# An antibody Fv against a streptococcal cytoplasmic protein

The target is a cytoplasmic protein from Streptococcus, or possibly one domain of it. Its site spans a set of strands and nearby loops, where hydrophobic side chains lie among polar and charged ones.

Target sequence: MEIKDLVLKNDILKDLVYLGQLETLSNFNGEKGQFQVHQVTDRKGMIFHVVTKASADLFEMKSAIELVNPVFFVDERYGASMTPALNVQAEKIVKK

Starting Fv: VH: QVQLQESGPGLVKPSETLSLTCTVSGFSVEDSMWHWVRQAPGKGLEWLGVIVDDMEPRYNTPFTSRLTISVDTSKNQFSLKLSSVTAADTAVYYCARQVKGGFEHWGQGTLVTVSS VL: EIVLTQSPDFQSVTPKEKVTITCRASQSVSSDLHWYQQKPDQSPKLLIKHASTLQSGIPSRFSGSGSGTDFTLTINSLEAEDAATYYCQQSYGVPITFGQGTKLEIK

Predicted complex (target, then binder):
């Protein structure tokens, strides 16, 4: 099952809950800058990393959230298929 | 200030269900990611699964058919049940709290021996 | 599953010397790698979070570095109380995994 198939079939990115910020990065996807890595869940056992540019926005654990302009990204060592470490880049996270 | 303590039987017969409880003090069980980790005698650490409040837990792949993790908010506890145990399930079982990816708080661990 | 391979499996070290332990991930874990110390009959104790962030109450002789797949824990001047088993752990992916451990003994 491809990650794109999960989005098409189940709308997995529609009902997300914030779990916390994990770390900051100074590089992501070839771009220098400040990025935040967030952990989110679909409440159904899937746990995702979402990478955004850093912002001052704060979210409480268990807050309902939405992703703005999400794009799945592939770590070359994971390949292009769905993996246990589902990863998404988003323009930002907003409170639902 | 956050404290975790495992409790449950230290001896379980083969084919039966191992049942453990982690009692949380100094923090609400509703407000963190809670894990079970085990360590067979003389071996390394093995992650079993995670639960967040009343959400669906996530289990390590070999345990998906045998493992149940749950939360009891009224007692500020979370629990593990592992069915159909064998001698290979003999281990020290730890509960742990994850904070920003790392396990900052651990219980003292409880040895569970699976023996006839 | 992300496999973490530590090196060495064990090491006997003279006090005051520098000790280096490595952890190699089978795929990138970014900086989501953490280090623990475990003494006999004790729970693991978190030393380093996110590759390099020293935890409160941990002596400054401990440090960590790395990102991606190659990580290092360093003890700059070994003390007798540092005899223990050390584990790396990644939280980049589920399942969460640990290295096989590195046992340090004092000569």
């Amino acid at each position: 099952m491809e990650i794109k198939d999960l989005v098409l079939k189940n709308d997995i990115l529609k009902d997300l809950v914030y779990l916390g910020q994990l770390e900051t990065l100074s590089n992501f996807n070839g771009e220098k800058g400040q990025f935040q890595v967030h952990q989110v869940t679909d409440r159904k056992g899937m746990i995702f990393h979402v990478v955004t540019k850093a912002s001052a926005d704060l979210f409480e654990m268990k807050s309902a959230i939405e992703l703005v302009n999400p794009v799945f990204f592939v770590d070359e060592r994971y390949g292009a298929s769905m993996t246990p470490a589902l990863n998404v880049q988003a323009e930002k996270i907003v409170k639902k | 200030q956050v404290q975790l303590q495992e409790s449950g039987p230290g001896l379980v017969k083969p084919s039966e269900t191992l049942s453990l409880t982690c009692t949380v003090s100094g923090f609400s069980v509703e407000d963190s990611m809670w894990h079970w980790v085990r360590q067979a005698p003389g071996k390394g650490l093995e992650w079993l699964g995670v639960i967040v409040d009343d959400m669906e837990p996530r289990y390590n792949t070999p345990f998906t058919s045998r493992l149940t993790i749950s939360v009891d908010t009224s007692k500020n506890q979370f629990s593990l049940k592992l069915s159909s145990v064998t001698a290979a399930d003999t281990a020290v079982y730890y509960c742990a709290r994850q904070v920003k990816g790392g396990f900052e708080h651990w219980g003292q661990g409880t040895l569970v021996t699976v023996s006839s | 599953e992300i496999v973490l391979t530590q090196s060495p499996d064990f090491q006997s070290v003279t006090p005051k010397e520098k000790v280096t332990i490595t952890c190699r991930a089978s795929q990138s874990v970014s900086s989501d790698l953490h280090w623990y110390q475990q003494k006999p009959d004790q729970s693991p104790k978190l030393l380093i979070k996110h590759a390099s962030t020293l935890q409160s109450g941990i002596p400054s002789r401990f440090s960590g570095s790395g990102s991606g797949t190659d990580f290092t824990l360093t003890i700059n001047s070994l003390e007798a109380e540092d005899a223990a088993t050390y584990y790396c752990q990644q939280s980049y992916g589920v399942p969460i995994t640990f290295g096989q451990g590195t046992k340090l003994e004092i000569k």

Nothing here is measured: the structures are predicted, and each effect on binding is a computational judgment of the modelled interface. Binder residues are marked HC (heavy chain) or LC (light chain), and unmarked residues belong to the target. Numbering is sequential along each chain. Each step is built on, and compared with, the incumbent, the best design so far.

## The light-chain loops and CDR-H1

Step 1 combines HC D31N/M55L with LC Y92F. HC D31 forms a salt bridge with K62, HC M55 lies against V17, R43 and K62, and LC Y92 rests on A85. The predicted effect on binding is a large reduction. No reliable pose emerges, and the cost cannot be apportioned among the lost charge, the shorter side chain and the missing hydroxyl.

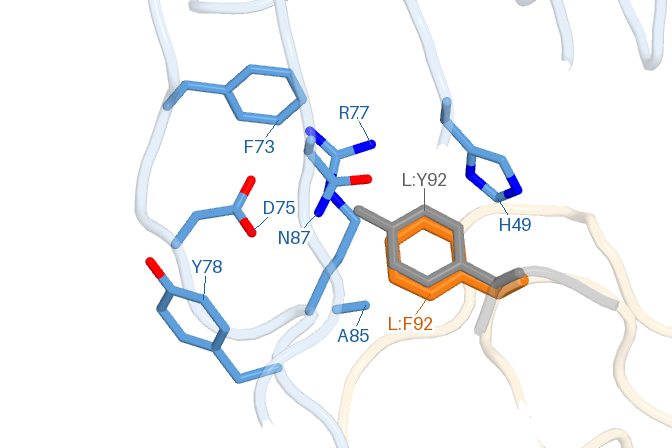
LC Y92F near target H49, A85 and N87, with the old side chain gray, the new one orange and target residues blue. In every panel, a dashed line is a polar contact in that particular model; only those that persist from model to model count as bonds in the text.

Step 2, LC D32S/Y92E, replaces an aspartate close to the like-charged E23 and the tyrosine on A85. The pair greatly weakens predicted binding. The Fv cannot be placed with confidence, so contacts offer no explanation.

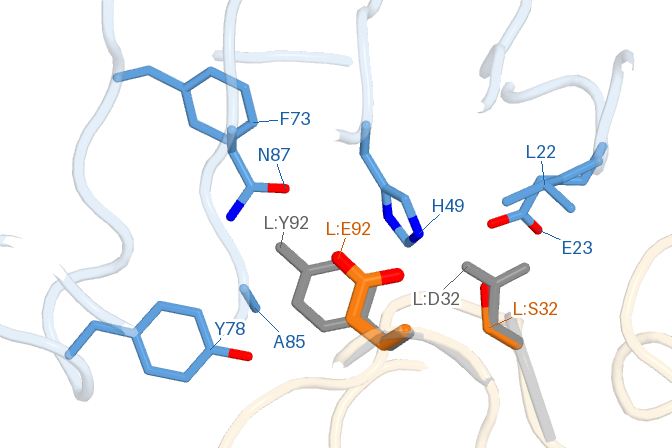
LC D32S/Y92E, laid onto the earlier design's pose, near target E23, H49, A85 and N87.

Step 3 takes LC Y92E alone, again replacing the ring that meets A85. The computed call is strongly unfavorable. Although the pose is uncertain, this edit could by itself account for step 2. A charged glutamate is probably a poor substitute for a broad aromatic surface here.

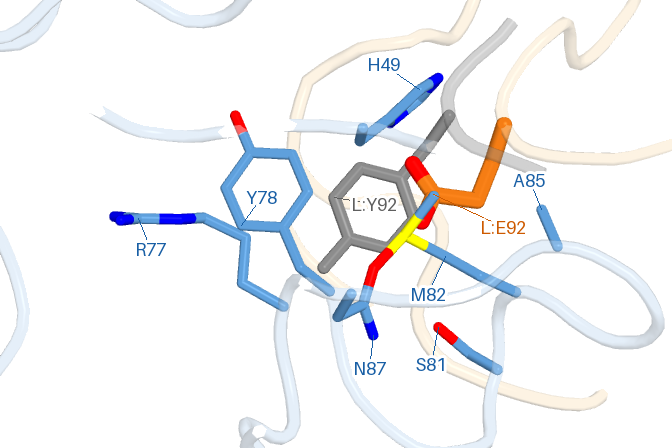
LC Y92E near target H49, A85 and N87.

Step 4, LC S28P, alters a serine that grazes D75, R77 and Y78. The variant is predicted to bind far more loosely than the incumbent. It has no dependable pose; proline may restrict the CDR-L1 backbone unfavorably.

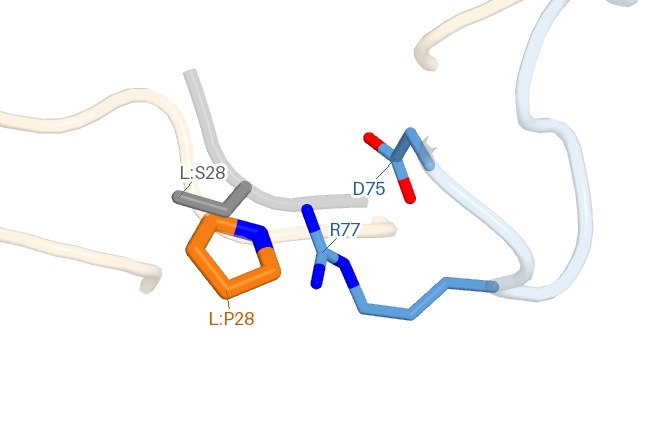
LC S28P beside target D75 and R77.

Step 5 pairs HC S32P with LC S31N, at serines that lightly touch M61 and E23, respectively. The expected effect is a large loss of binding. The placement is again unresolved, and neither edit can be singled out.

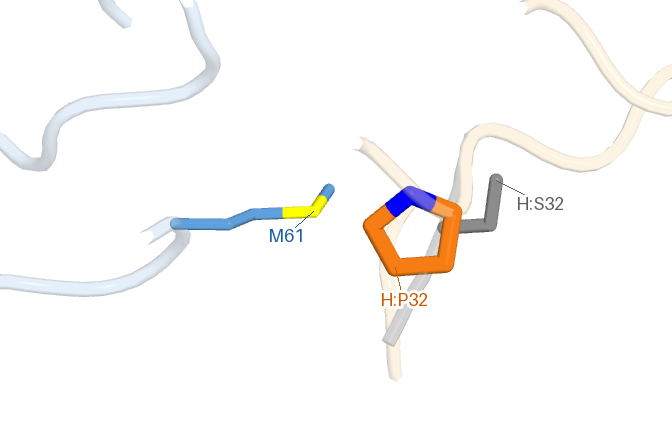
HC S32P, laid onto the earlier design's pose, beside target M61.

Step 6 takes LC D32S alone, removing the carboxylate near E23. The edit improves predicted binding, and this variant becomes the incumbent. The serine hydrogen-bonds to E23, and elsewhere HC Q98 gains a hydrogen bond to Q39. The likely reason is that a small donor replaces a repelling charge, a benefit that LC Y92E apparently masks in step 2.

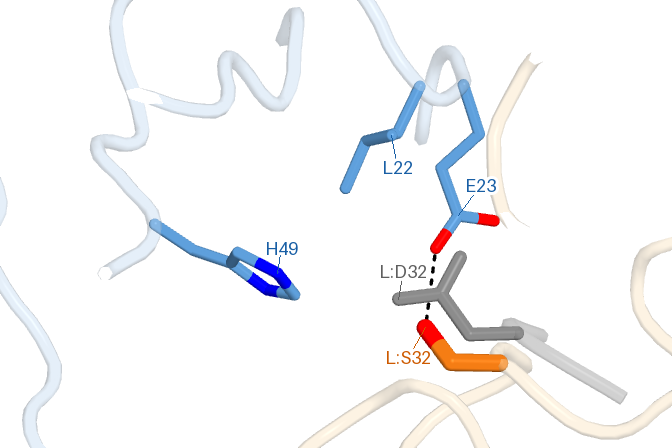
LC D32S near target L22, E23 and H49.

## The heavy-chain loops around target K62 and L22

Step 7 is HC M55W/E56D. The methionine contacts V17, R43 and K62, while the glutamate lies against K44 and shares a backbone hydrogen bond with R43. The computed call is favorable, and both edits join the incumbent. Tryptophan keeps the methionine's partners and adds T41, and aspartate preserves the glutamate's contacts, although HC K100 loses its packing against L22. Broader coverage by the ring plausibly explains the gain, but the edits are not tested separately.

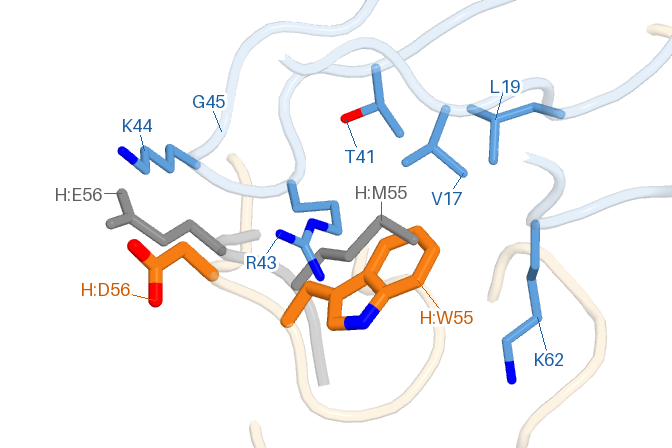
HC M55W/E56D among target V17, T41, R43, K44 and K62.

Step 8 is HC D53N/K100R/G101A. HC D53 forms a salt bridge with K62, HC K100 brushes Q21 and L22, and HC G101 just reaches L22. Predicted binding is much looser than the incumbent's. No trustworthy pose results, so a lost charge pair and a crowded CDR-H3 remain only possibilities.

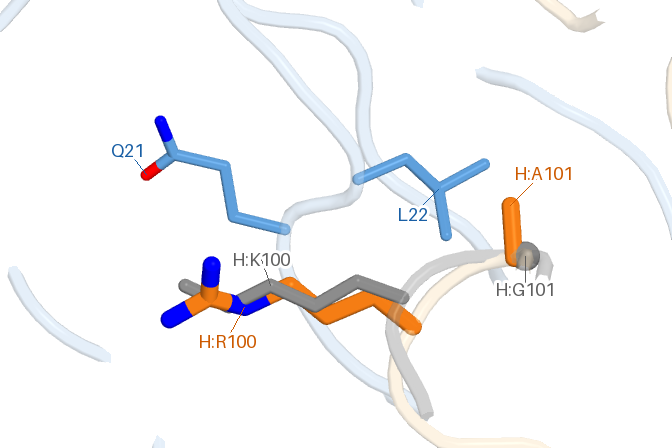
HC K100R/G101A, laid onto the earlier design's pose, beside target Q21 and L22.

Step 9, HC S32I, enlarges the serine that skims M61. The modelled effect on binding is a steep reduction. Isoleucine still scarcely meets M61, while HC M33 loses its packing against L19 and HC Q98 its hydrogen bond to Q39. The branched side chain seems to disturb other contacts without compensating for them.

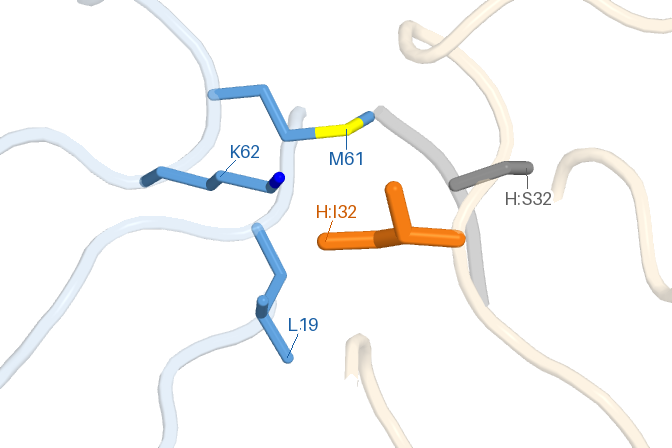
HC S32I near target L19, M61 and K62.

Step 10 combines HC S32I/R58M with LC S28F. HC R58 lies against G45 and hydrogen-bonds to its backbone, while HC S32 and LC S28 graze M61 and Y78, respectively. The combination sharply weakens predicted binding. Isoleucine now meets K62, methionine G45 and I47, and phenylalanine R77 and Y78; LC Y92 also gains a backbone hydrogen bond with H49. However, the hydrogen bonds from HC R58 to G45, HC Q98 to Q39 and LC S31 to E23 are gone. Added packing apparently cannot repay these losses, though HC S32I alone may suffice to explain the result.

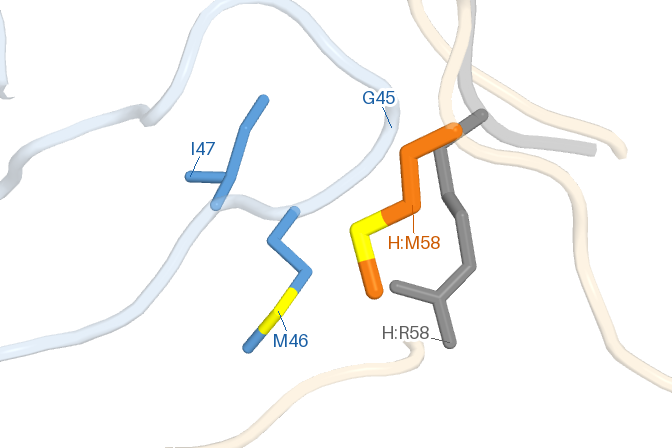
HC R58M beside target G45, M46 and I47.

Step 11, HC F103L, changes a CDR-H3 residue with no persistent target contact. The computed call is neutral, and the incumbent stays. Leucine makes no lasting contact either, which probably explains the tolerance.

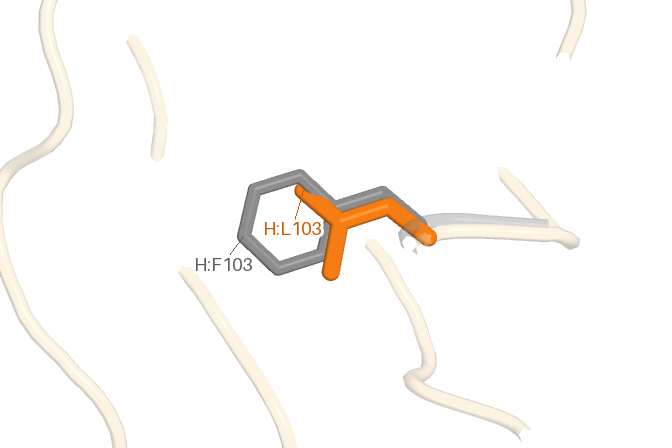
HC F103L, with no target residue near enough to be drawn.

## The strand face at target L19, Q39 and I47, and its flanks

Step 12 combines HC W55F/D56E with LC V94Y. HC W55 covers V17, T41, R43 and K62, HC D56 engages K44 and the R43 backbone, and LC V94 only just reaches I47. The variant is predicted to bind more tightly and becomes the incumbent. Both heavy-chain positions keep their partners, while the tyrosine settles against I47 and hydrogen-bonds to Q39. A ring tipped with a hydroxyl suits such a mixed surface and may underlie the gain, although no variant isolates it.

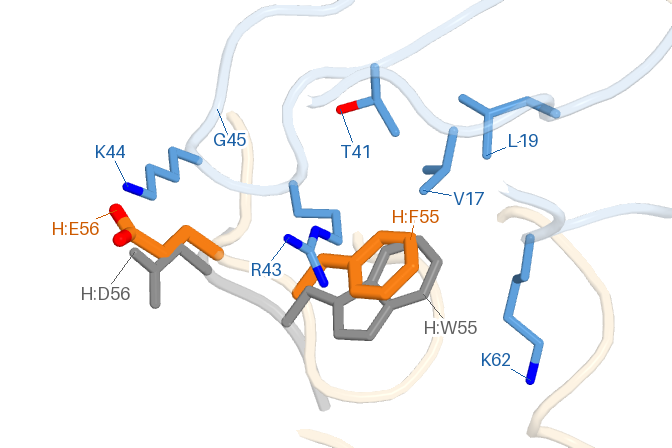
HC W55F/D56E among target V17, T41, R43, K44 and K62.

Step 13, HC V52A/K100N, shortens side chains that in the incumbent rest on L19 and L22, respectively. The predicted effect is a large drop in binding. The pose is unreliable, but both edits remove hydrocarbon, which may leave these target leucines poorly covered.

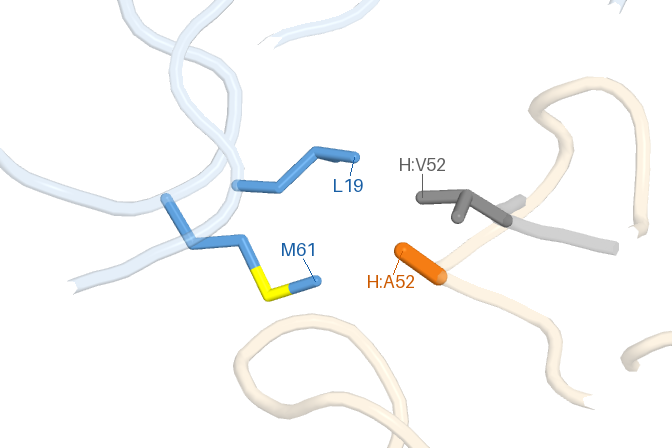
HC V52A near target L19 and M61.

Step 14 combines HC E56W/K100M with LC S31R. HC E56 engages K44 and the R43 backbone, HC K100 lies against L22, and LC S31 hydrogen-bonds to E23. These edits severely weaken predicted binding. Without a credible pose, the effects of added bulk and altered charge cannot be separated.

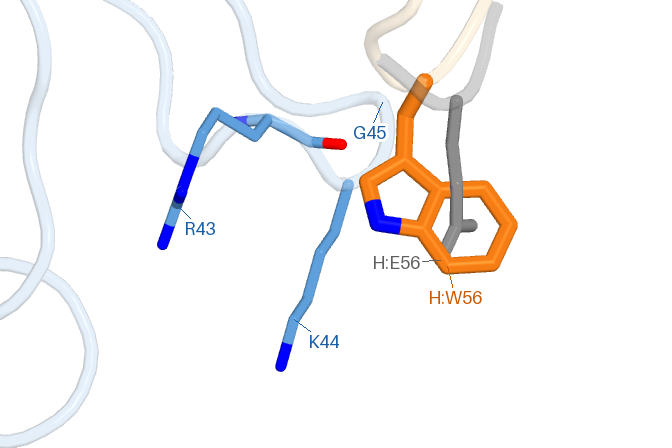
HC E56W, laid onto the earlier design's pose, beside target R43, K44 and G45.

Step 15 combines HC M33I/D53E with LC Y92V. HC M33 contacts L19 and Q39, HC D53 packs and forms a salt bridge with K62, and LC Y92 now hydrogen-bonds to N87. The computed call is strongly unfavorable. Isoleucine keeps only L19, glutamate keeps the salt bridge without the packing, and valine trades the N87 bond for a backbone hydrogen bond with H49. HC F55 also loses K62, and HC Q98 its bond to Q39. Preserving charge and hydrophobicity seems insufficient when shapes change, though no single edit can be blamed.

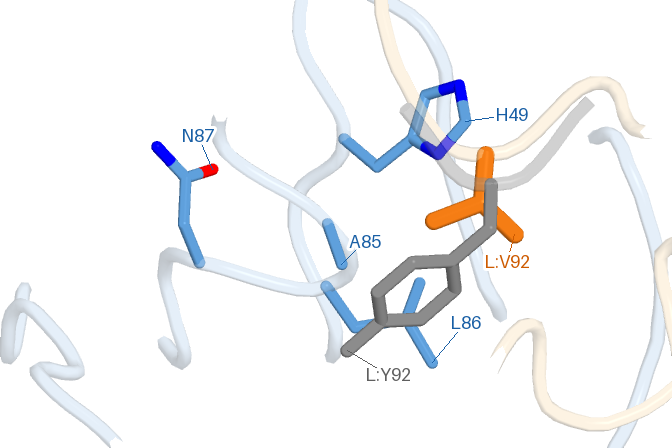
LC Y92V near target H49, A85 and N87.

## The interface as a whole

The best design is that of step 12, which differs from the start by HC M55F and LC D32S/V94Y, with HC E56 restored. It is predicted to bind far better than the start, and its interface is modelled with moderate confidence.

Final Fv: VH: QVQLQESGPGLVKPSETLSLTCTVSGFSVEDSMWHWVRQAPGKGLEWLGVIVDDFEPRYNTPFTSRLTISVDTSKNQFSLKLSSVTAADTAVYYCARQVKGGFEHWGQGTLVTVSS VL: EIVLTQSPDFQSVTPKEKVTITCRASQSVSSSLHWYQQKPDQSPKLLIKHASTLQSGIPSRFSGSGSGTDFTLTINSLEAEDAATYYCQQSYGYPITFGQGTKLEIK

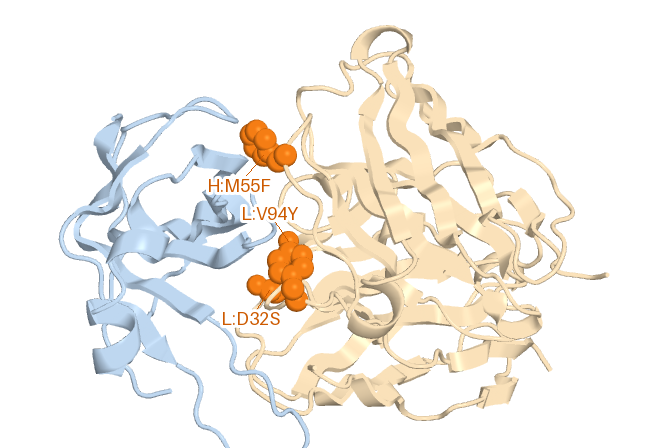
The whole final complex, with the target pale blue, the binder pale orange and side chains that differ from the start as orange spheres.

The predictions favor a small, neutral hydrogen-bond donor at LC 32, facing E23 alongside LC S31 and LC H50; this is the only gain traced to a single edit. On evidence from combined edits, they also favor an aromatic ring at HC 55, over V17, T41, R43 and K62, and tyrosine at LC 94, between Q39 and I47.

The preferred model keeps the acidic HC D31 and HC D53 at K62, HC M33 and HC V52 on L19, and HC K100 on L22. It also keeps hydrogen bonds from HC R58 to G45, HC Q98 to Q39 and LC Y92 to N87. Either acid appears acceptable at HC 56, which bonds to R43 through its backbone.

The predictions disfavor an acid at LC 32 or LC 92, proline at LC 28 and isoleucine at HC 32. More tentatively, they argue against adding hydrophobic contact at the expense of established hydrogen bonds.